An arginine projects from a helix of the target, an ester cyclase from Bacteroidota, and the starting antibody Fv surrounds it with acidic and nonpolar side chains.

The target sequence: MIQFITGFHRAFSNISVQIHEVIGEANKVSLRKTITATHTGAFMGKAPTGKKVEMNVIEIDVLKDGRITDHWSRNDFMQVVQTL

The starting Fv: VH: EVQLQQSGPELVQPGASVKISCKTSGYNFTESRMHWVKQSHGKSLEWIGGIFVVSDTTSYKQSFKDKATLTVDKSSSTAYMELNSLTSEDSAVYYCATNNLDYWGQGTLVTVSA VL: DILLTQSPAILSVSPGERVSFSCRASQSIYDLLHWFQQRINGSPRLLIEYATELESGIPSRFSGSGSGTDFTLTINSVESEDIADYYCQQNKKDPYTFGSGTKLEIK

The predicted pose of the binder on its target:
């Protein structure tokens, strides 16, 4: 996860997050969010294109003592990479 | 060897325009981004903007949005920056630089006469 | 805009001394901080990319450290050819910004 985040920040700039829904029940929180960015660096063999990209994310986080103890997510990032 | 060769110095009158060229060789120009950077005498470097060659997509620092125009000519592997409505505050050395600013041109001195 | 604050403005050291340059960002920029050298009458030269990664051809006496908001460039044994201005630069978001620079002088 840390290595992916580092690679993402080096290849995509102007990152913005929009949260669409937050649903809580007991110690669990579900988020639906959109991450937008600009493709400004080399990524997976693709030279920077300047294209604006949009990644949709649904995640579930489990909380204990104010900390995230479990994380599950689905996103469309591989489809986004194909557009580059 | 990567090379960025800029056009020579310019001495111009207030209100004029100037177009600086940056001719490149030794790398894939089409799959690159070209940046332009201003350095006034004795001062720090200031990013003007950049252009993605493959898409002609430009971005500018807000203060340069109405001052500078970035273009490219893929057939000659040359990037251009045009500065319009010149004033004494535009007197500086201007650099072109590739991608992550890893290769730089030699700089072009622009002097706006009083 | 992301402000980069370099300190001090001038460093004056003797040959062979260890010297450190400070750069502080107004917000976290992760490791997206890069260091440049500019000798008198020269173009900027990339020294360190991504806070810590030494560029090819740059002497090993140069190193970088830090992440987030606090970054340091270090020359472990200053040589006379290191007389220059040093700038930090961020590319996390537009506009790219540079620090105001630190001038290195040799006594």
């Amino acid at each position: 996860m840390i290595q992916f985040i580092t690679g993402f920040h080096r290849a995509f700039s102007n990152i913005s997050v929009q949260i669409h829904e937050v649903i809580g029940e007991a110690n669990k929180v579900s988020l639906r969010k959109t991450i937008t960015a600009t493709h400004t660096g080399a990524f997976m063999g693709k030279a920077p294109t300047g294209k604006k990209v949009e990644m949709n994310v649904i995640e579930i986080d489990v909380l204990k003592d104010g900390r995230i103890t479990d994380h599950w997510s689905r996103n469309d990032f591989m489809q986004v990479v194909q557009t580059l | 060897e990567v090379q960025l060769q800029q056009s020579g110095p310019e001495l111009v009158q207030p209100g004029a325009s100037v177009k600086i060229s940056c001719k490149t060789s030794g790398y894939n120009f089409t799959e690159s981004r070209m940046h332009w950077v201003k350095q006034s005498h004795g001062k720090s470097l200031e990013w003007i903007g950049g252009i993605f060659v493959v898409s002609d997509t430009t971005s500018y620092k807000q203060s340069f949005k109405d001052k500078a125009t970035l273009t490219v000519d893929k057939s000659s592997s040359t990037a251009y920056m045009e500065l319009n409505s010149l004033t004494s505050e535009d007197s500086a050395v201007y650099y072109c630089a590739t991608n992550n600013l890893d290769y730089w041109g030699q700089g072009t001195l622009v002097t706006v006469s009083a | 805009d992301i402000l980069l604050t370099q300190s001090p403005a001038i460093l004056s050291v003797s040959p062979g001394e260890r010297v450190s340059f400070s750069c502080r960002a107004s917000q976290s920029i992760y490791d997206l901080l890069h260091w440049f050298q500019q000798r008198i009458n020269g173009s900027p030269r990339l020294l360190i990319e991504y806070a810590t990664e030494l560029e090819s051809g740059i002497p090993s006496r140069f190193s970088g450290s830090g992440s987030g908001t606090d970054f340091t460039l270090t020359i472990n044994s200053v040589e006379s050819e290191d007389i220059a201005d040093y700038y930090c630069q961020q590319n996390k978001k537009d506009p790219y910004t540079f620090g105001s620079g630190t001038k290195l002088e040799i006594k």

All structures and outcomes here come from computation, and none from experiment. Residues are numbered sequentially along each chain, not by an antibody numbering scheme.

That arginine is target Arg10. The light chain covers it, along with target His9 beside it and the following loop at target Asn14. The heavy chain meets a separate patch, made of target Thr40 and the stretch from Ala47 to Gly50. The starting design serves as the first running best.

Trial 1 changes light-chain Tyr30, which rests against target His9 from CDR-L1, to Asn. Adding this mutation should leave binding about the same, and the running best stands. Asn30 hardly reaches the histidine, and light-chain Lys93 slips off target Asn14, so neither contact seems essential.

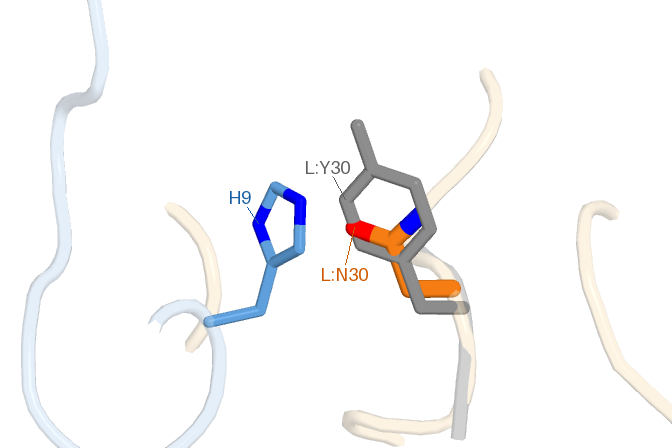
Light-chain Tyr30 to Asn beside target His9, with the old side chain in gray, the new one in orange and the target in blue. Here and below, any dashes link polar atoms that lie close in one sampled model; some don't hold up in repeat predictions, and the text doesn't count them.

Trial 2 pairs light-chain Tyr30 to Gly, removing the ring at target His9, with light-chain Asp94 to Asn, at a CDR-L3 residue that has a backbone hydrogen bond with target Asn14. Incorporating both is predicted to reduce affinity, so neither is kept. The variant has no reliably modelled pose. Glycine may loosen its loop, or the lost charge may matter, but the pair cannot separate these effects.

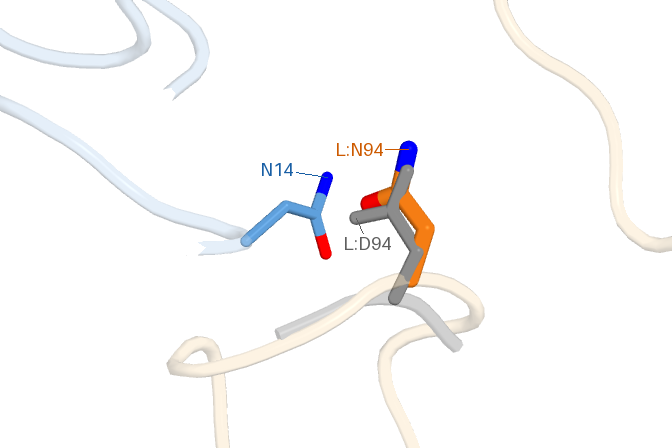
Light-chain Asp94 to Asn, with target Asn14.

Trial 3 changes only light-chain Asp94, the partner of target Asn14, to Arg. In this variant, predicted recognition of the target is far poorer than in the running best, and Asp94 stays. No trustworthy placement emerges, but a long, positive side chain plausibly suits this spot much less than an acid does.

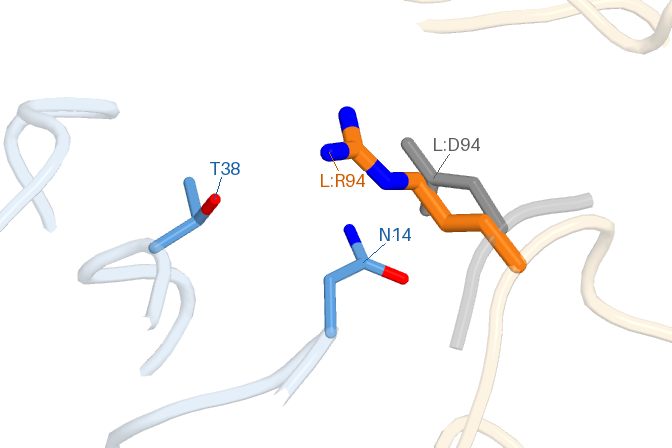
Light-chain Asp94 to Arg, with target Asn14 and Thr38.

Trial 4 takes light-chain Tyr30, lying against target His9, to Arg. Predicted binding goes up, and the variant becomes the running best. Arg30 leans on the same histidine, as its long stem and flat guanidinium group allow. Because the partner is unchanged, the contacts alone do not explain the gain.

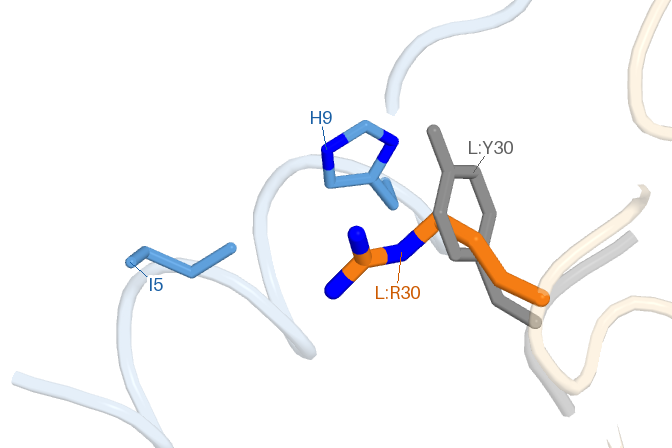
Light-chain Tyr30 to Arg, with target Ile5 and His9.

Trial 5 lengthens light-chain Asp31, which forms a salt bridge with target Arg10, to Glu. According to the prediction, the binder is about as good as before at holding the target, so Asp31 remains. Glu31 preserves the bridge, which suggests that the flexible arginine can meet a carboxylate at either reach.

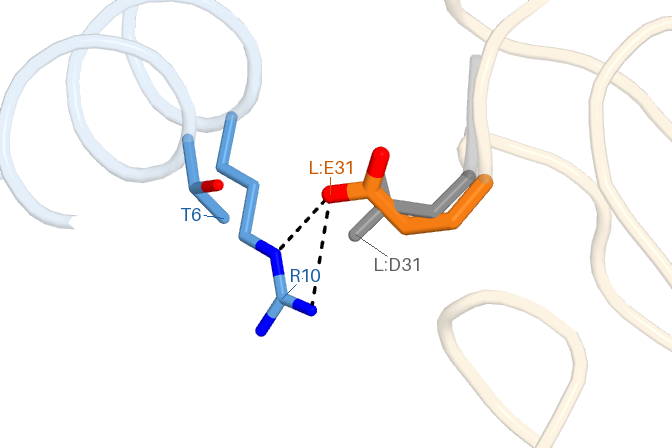
Light-chain Asp31 to Glu, with target Thr6 and Arg10.

Trial 6 combines light-chain Tyr50 to Thr and Glu53 to Lys in CDR-L2. The tyrosine lies against target Arg10, and the glutamate forms a salt bridge with it. The variant is predicted to bind far less strongly than the running best and is dropped. Its pose is uncertain, but losing a ring and placing a positive charge near an arginine could each be costly.

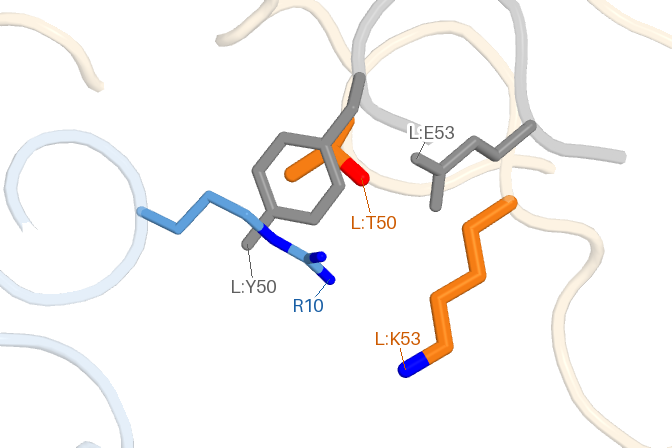
Light-chain Tyr50 to Thr and Glu53 to Lys, with target Arg10.

Trial 7 changes heavy-chain Arg33, a CDR-H1 residue that only grazes target Thr40, to Ile. Adding this mutation should make binding tighter, and it joins light-chain Arg30 in the running best. Ile33 settles against target Pro48, and heavy-chain Thr57 gains a hydrogen bond to the backbone of target Thr49, although light-chain Lys93 loses its packing with target Asn14. A compact hydrocarbon probably matches the nonpolar proline ring better than a charged group, which is costly to take out of water.

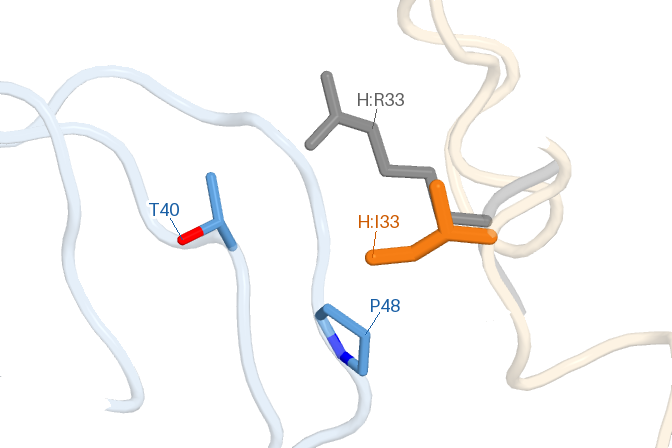
Heavy-chain Arg33 to Ile, with target Thr40 and Pro48.

Trial 8 strips the ring that flanks target Arg10 by taking light-chain Tyr50 to Gly. Incorporating this is expected to reduce affinity sharply, and the tyrosine is retained. Gly50 makes almost no contact with the arginine. The nearby acids are unmutated, so charge pairing appears insufficient: an aromatic ring offers a broad surface and, potentially, a cation–pi attraction.

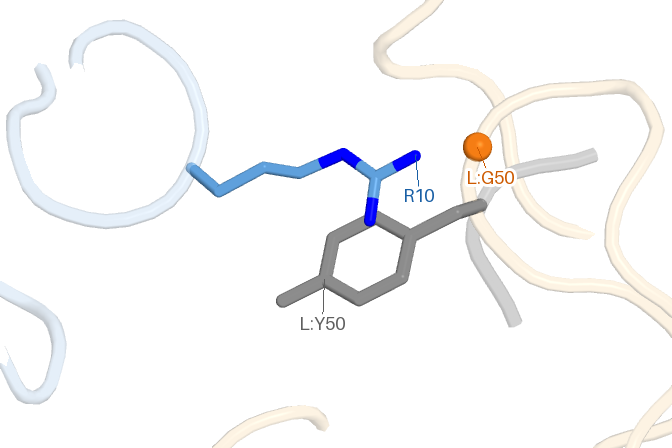
Light-chain Tyr50 to Gly, with target Arg10.

Trial 9 enlarges light-chain Leu32 to Tyr and Tyr50 to Trp. The leucine contacts target His9 and Arg10, and the tyrosine contacts that same arginine. In this variant, modelled recognition is poorer than in the running best, so both are set aside. Trp50 still meets target Arg10. Tyr32 stays against target His9 and hydrogen-bonds to the backbone of target His9 and Phe12, but gives up the arginine. That loss, or the bulk of either ring, may outweigh the new bonds.

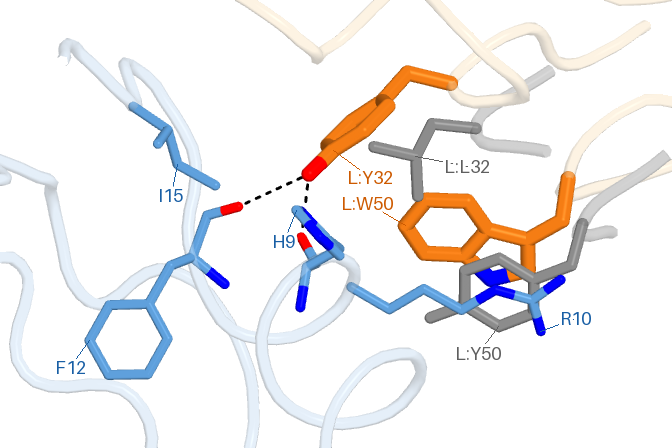
Light-chain Leu32 to Tyr and Tyr50 to Trp, with target His9, Arg10, Phe12 and Ile15.

Trial 10 makes light-chain Asn91 to Leu and Lys93 to Tyr, at CDR-L3 residues that merely brush target Ser13 and Asn14, respectively. Computed binding goes down, and the running best is unchanged. Neither replacement engages its neighbor any better. Heavy-chain Ser55 gains packing against target Thr49, while light-chain Asp94 loses the packing it has by now with target Asn14. The more hydrophobic side chains may disturb a polar region while adding little themselves.

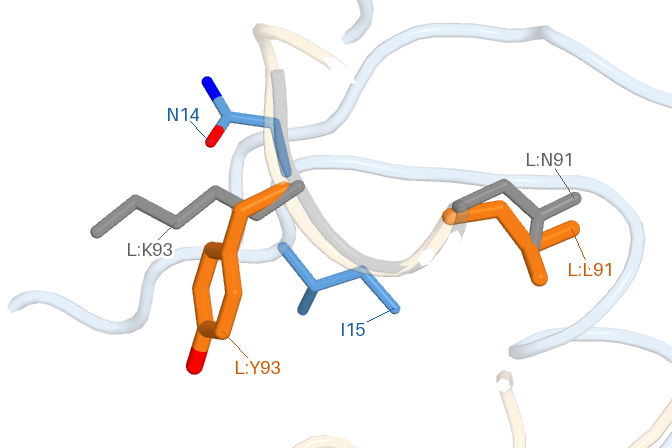
Light-chain Asn91 to Leu and Lys93 to Tyr, with target Asn14 and Ile15.

Trial 11 couples light-chain Lys93 to Ala with light-chain Tyr96 to Trp. The lysine has only slight contact with target Asn14, as does the tyrosine with target Ser13 and Thr40. According to the prediction, the pair makes the binder worse at holding the target, and it is discarded. Ala93 remains marginal, and Trp96 finds no lasting partner. Such faint contacts do not readily explain the decline.

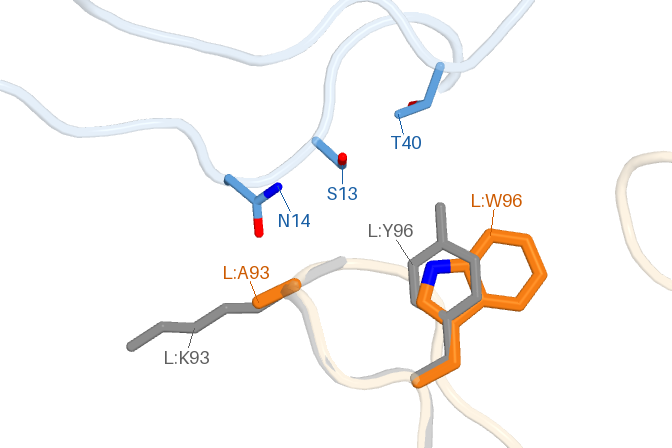
Light-chain Lys93 to Ala and Tyr96 to Trp, with target Ser13, Asn14 and Thr40.

Trial 12 makes heavy-chain Phe52 to Tyr and Ser55 to Glu in CDR-H2. The phenylalanine lies across target Thr40, Pro48, Thr49 and Gly50, and the serine hydrogen-bonds to the backbone of target Thr49. The variant is expected to bind far less strongly than the running best and is not adopted. No dependable pose is available. One possibility is that glutamate, which cannot donate a hydrogen bond as serine can, sits badly against the target backbone.

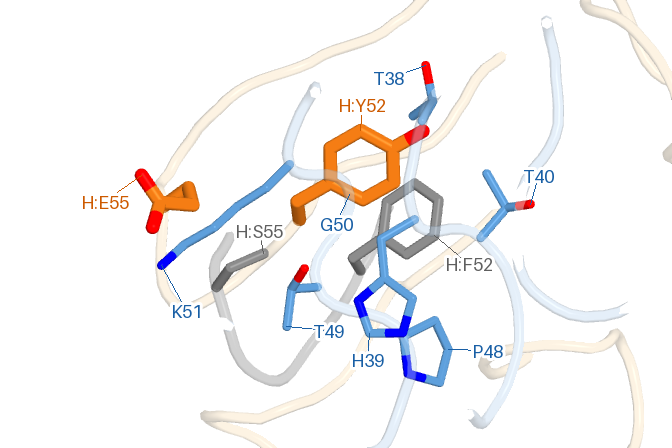
Heavy-chain Phe52 to Tyr and Ser55 to Glu, with target Thr38 through Thr40 and Pro48 through Lys51.

Trial 13 changes light-chain Tyr50, the ring alongside target Arg10, to Glu. Adding this mutation should make binding much weaker, so Tyr50 stays. The complex cannot be modelled with confidence. An acid looks like a natural partner for arginine, but light-chain Asp31 and Glu53 already fill that role, and another may crowd like charges while sacrificing the ring.

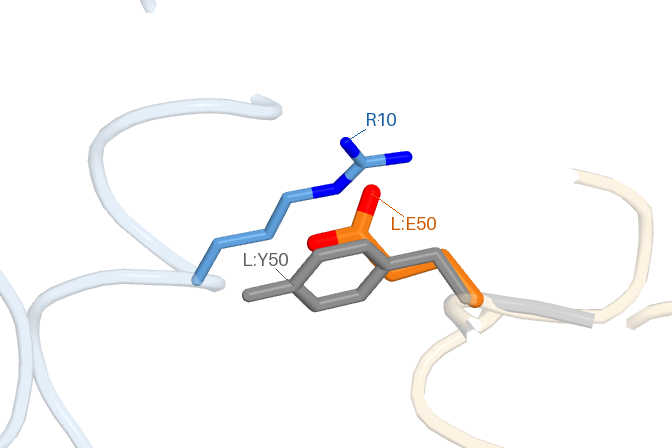
Light-chain Tyr50 to Glu, laid onto the earlier design's pose, with target Arg10.

Trial 14 combines heavy-chain Phe52 to Tyr, at the ring spanning target Thr40 and Pro48 through Gly50, with light-chain Asp94 to Glu, at the acid held against target Asn14. Incorporating both is predicted to boost affinity, and both enter the running best. Tyr52 keeps the same partners. Glu94 retains the packing and backbone hydrogen bond and adds a further hydrogen bond to target Asn14. Nearby, light-chain Asn91 gains a backbone hydrogen bond with target Ser13, and light-chain Tyr96 also bonds to that serine. The longer acid may seat CDR-L3 better, though neither mutation can be credited alone. Since Tyr52 is tolerated here, suspicion for trial 12 falls mainly on heavy-chain Glu55.

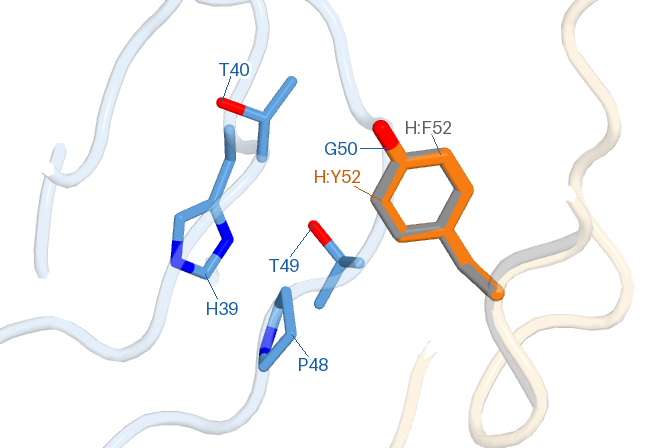
Heavy-chain Phe52 to Tyr, with target His39, Thr40, Pro48, Thr49 and Gly50.

Trial 15 shrinks heavy-chain Tyr52, which covers target Thr40 and Pro48 through Gly50, to Ser. In this variant, predicted recognition is poorer than in the running best, which keeps its tyrosine. Ser52 hydrogen-bonds to the backbone of target Pro48 and Thr49 but packs only against the latter. Heavy-chain Ile33 picks up packing with target Thr40, as does light-chain Tyr96 with target Ser13. These gains apparently fail to replace the ring's broad coverage.

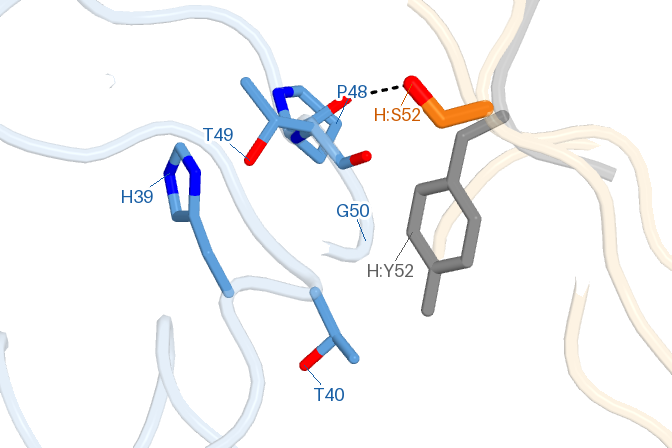
Heavy-chain Tyr52 to Ser, with target His39, Thr40, Pro48, Thr49 and Gly50.

Trial 16 joins heavy-chain Ser55 to Gln with light-chain Tyr50 to Glu. The serine bonds to the backbone of target Thr49, and the tyrosine borders target Arg10. Predicted binding falls steeply, and neither mutation is carried forward. The pose is too uncertain to read. Glu50 alone brings a large drop in trial 13, so little can be inferred about Gln55.

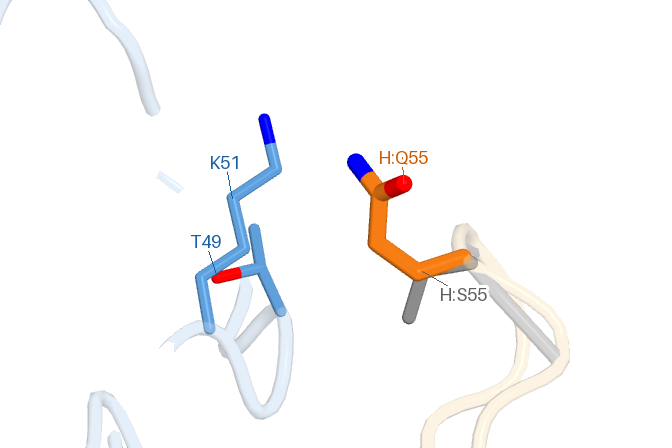
Heavy-chain Ser55 to Gln, with target Thr49 and Lys51.

Trial 17 takes heavy-chain Tyr52, the ring over target Pro48 and its neighbors, to Glu. According to the prediction, this makes the binder far worse at holding the target, and it is rejected. No convincing pose results. Like serine, glutamate forfeits the ring, and it probably also presses a charge against proline and backbone carbonyls, which could explain the larger penalty.

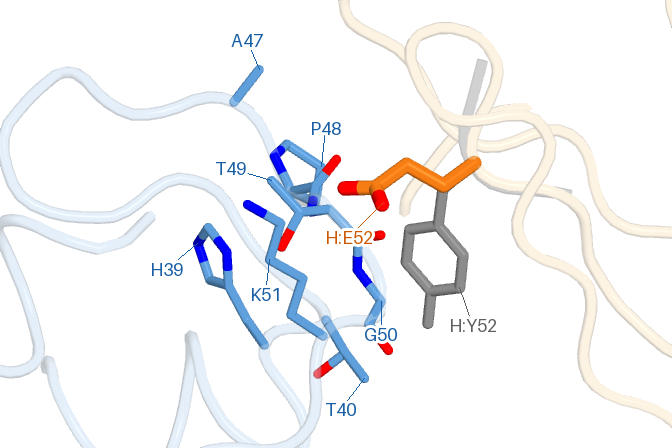
Heavy-chain Tyr52 to Glu, laid onto the earlier design's pose, with target His39, Thr40 and Ala47 through Lys51.

Trial 18 changes heavy-chain Thr57, which hydrogen-bonds to the backbone of target Thr49 and touches target Gly50, to Glu. The variant is predicted to bind about as strongly as the running best, so Thr57 remains. Glu57 keeps the glycine contact but loses the hydrogen bond, which therefore seems dispensable, perhaps because heavy-chain Ser55 holds the same stretch of backbone.

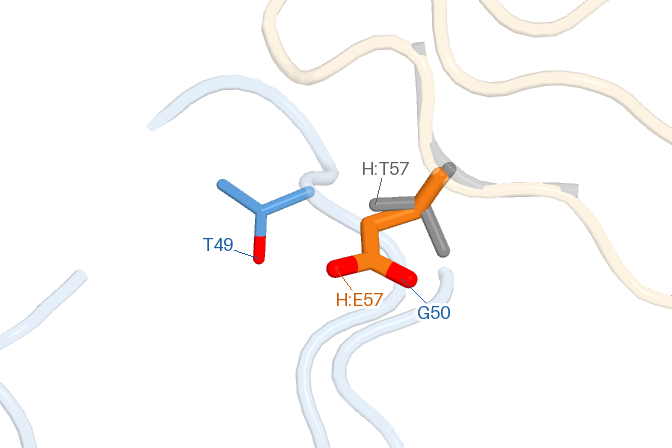
Heavy-chain Thr57 to Glu, with target Thr49 and Gly50.

The overall best is the design from trial 14, carrying heavy-chain Arg33 to Ile and Phe52 to Tyr, and light-chain Tyr30 to Arg and Asp94 to Glu. It is predicted to bind far better than the start, with moderate confidence in the modelled interface.

Its sequence: VH: EVQLQQSGPELVQPGASVKISCKTSGYNFTESIMHWVKQSHGKSLEWIGGIYVVSDTTSYKQSFKDKATLTVDKSSSTAYMELNSLTSEDSAVYYCATNNLDYWGQGTLVTVSA VL: DILLTQSPAILSVSPGERVSFSCRASQSIRDLLHWFQQRINGSPRLLIEYATELESGIPSRFSGSGSGTDFTLTINSVESEDIADYYCQQNKKEPYTFGSGTKLEIK

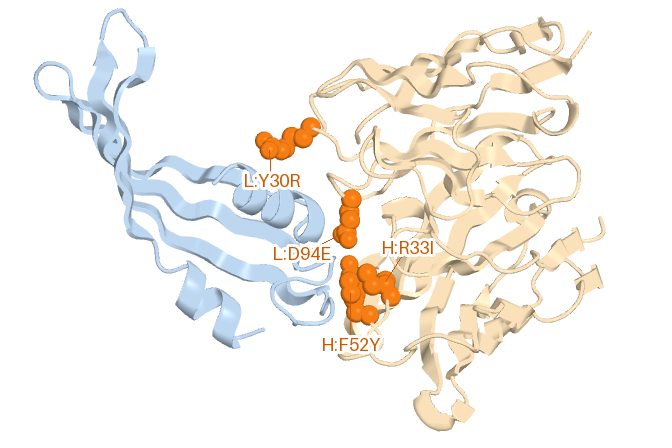
The whole final complex, with the target in pale blue, the binder in pale orange and the side chains that differ from the start as orange spheres.

Around target Arg10, the predictions favor a tyrosine at light-chain position 50, supported by acids at light-chain positions 31 and 53, with Asp or Glu serving about equally at 31. Light-chain Leu32 and Glu53 are best left alone, although each is changed only as part of a pair. Beside target His9, arginine is the preferred residue among those tried at light-chain position 30. At target Ser13 and Asn14, the favored arrangement is an acid at light-chain position 94, Glu in the best design, with light-chain Asn91 and Tyr96 supplying hydrogen bonds.

Over target Pro48 through Gly50, the predictions favor a compact nonpolar residue at heavy-chain position 33, an aromatic ring at 52 and probably a small hydrogen-bond donor at 55, while 57 is more forgiving. They argue against replacing the ring at light-chain 50 or heavy-chain 52 with anything small or acidic, against a positive charge at light-chain 94, and against trading broad packing for extra hydrogen bonds.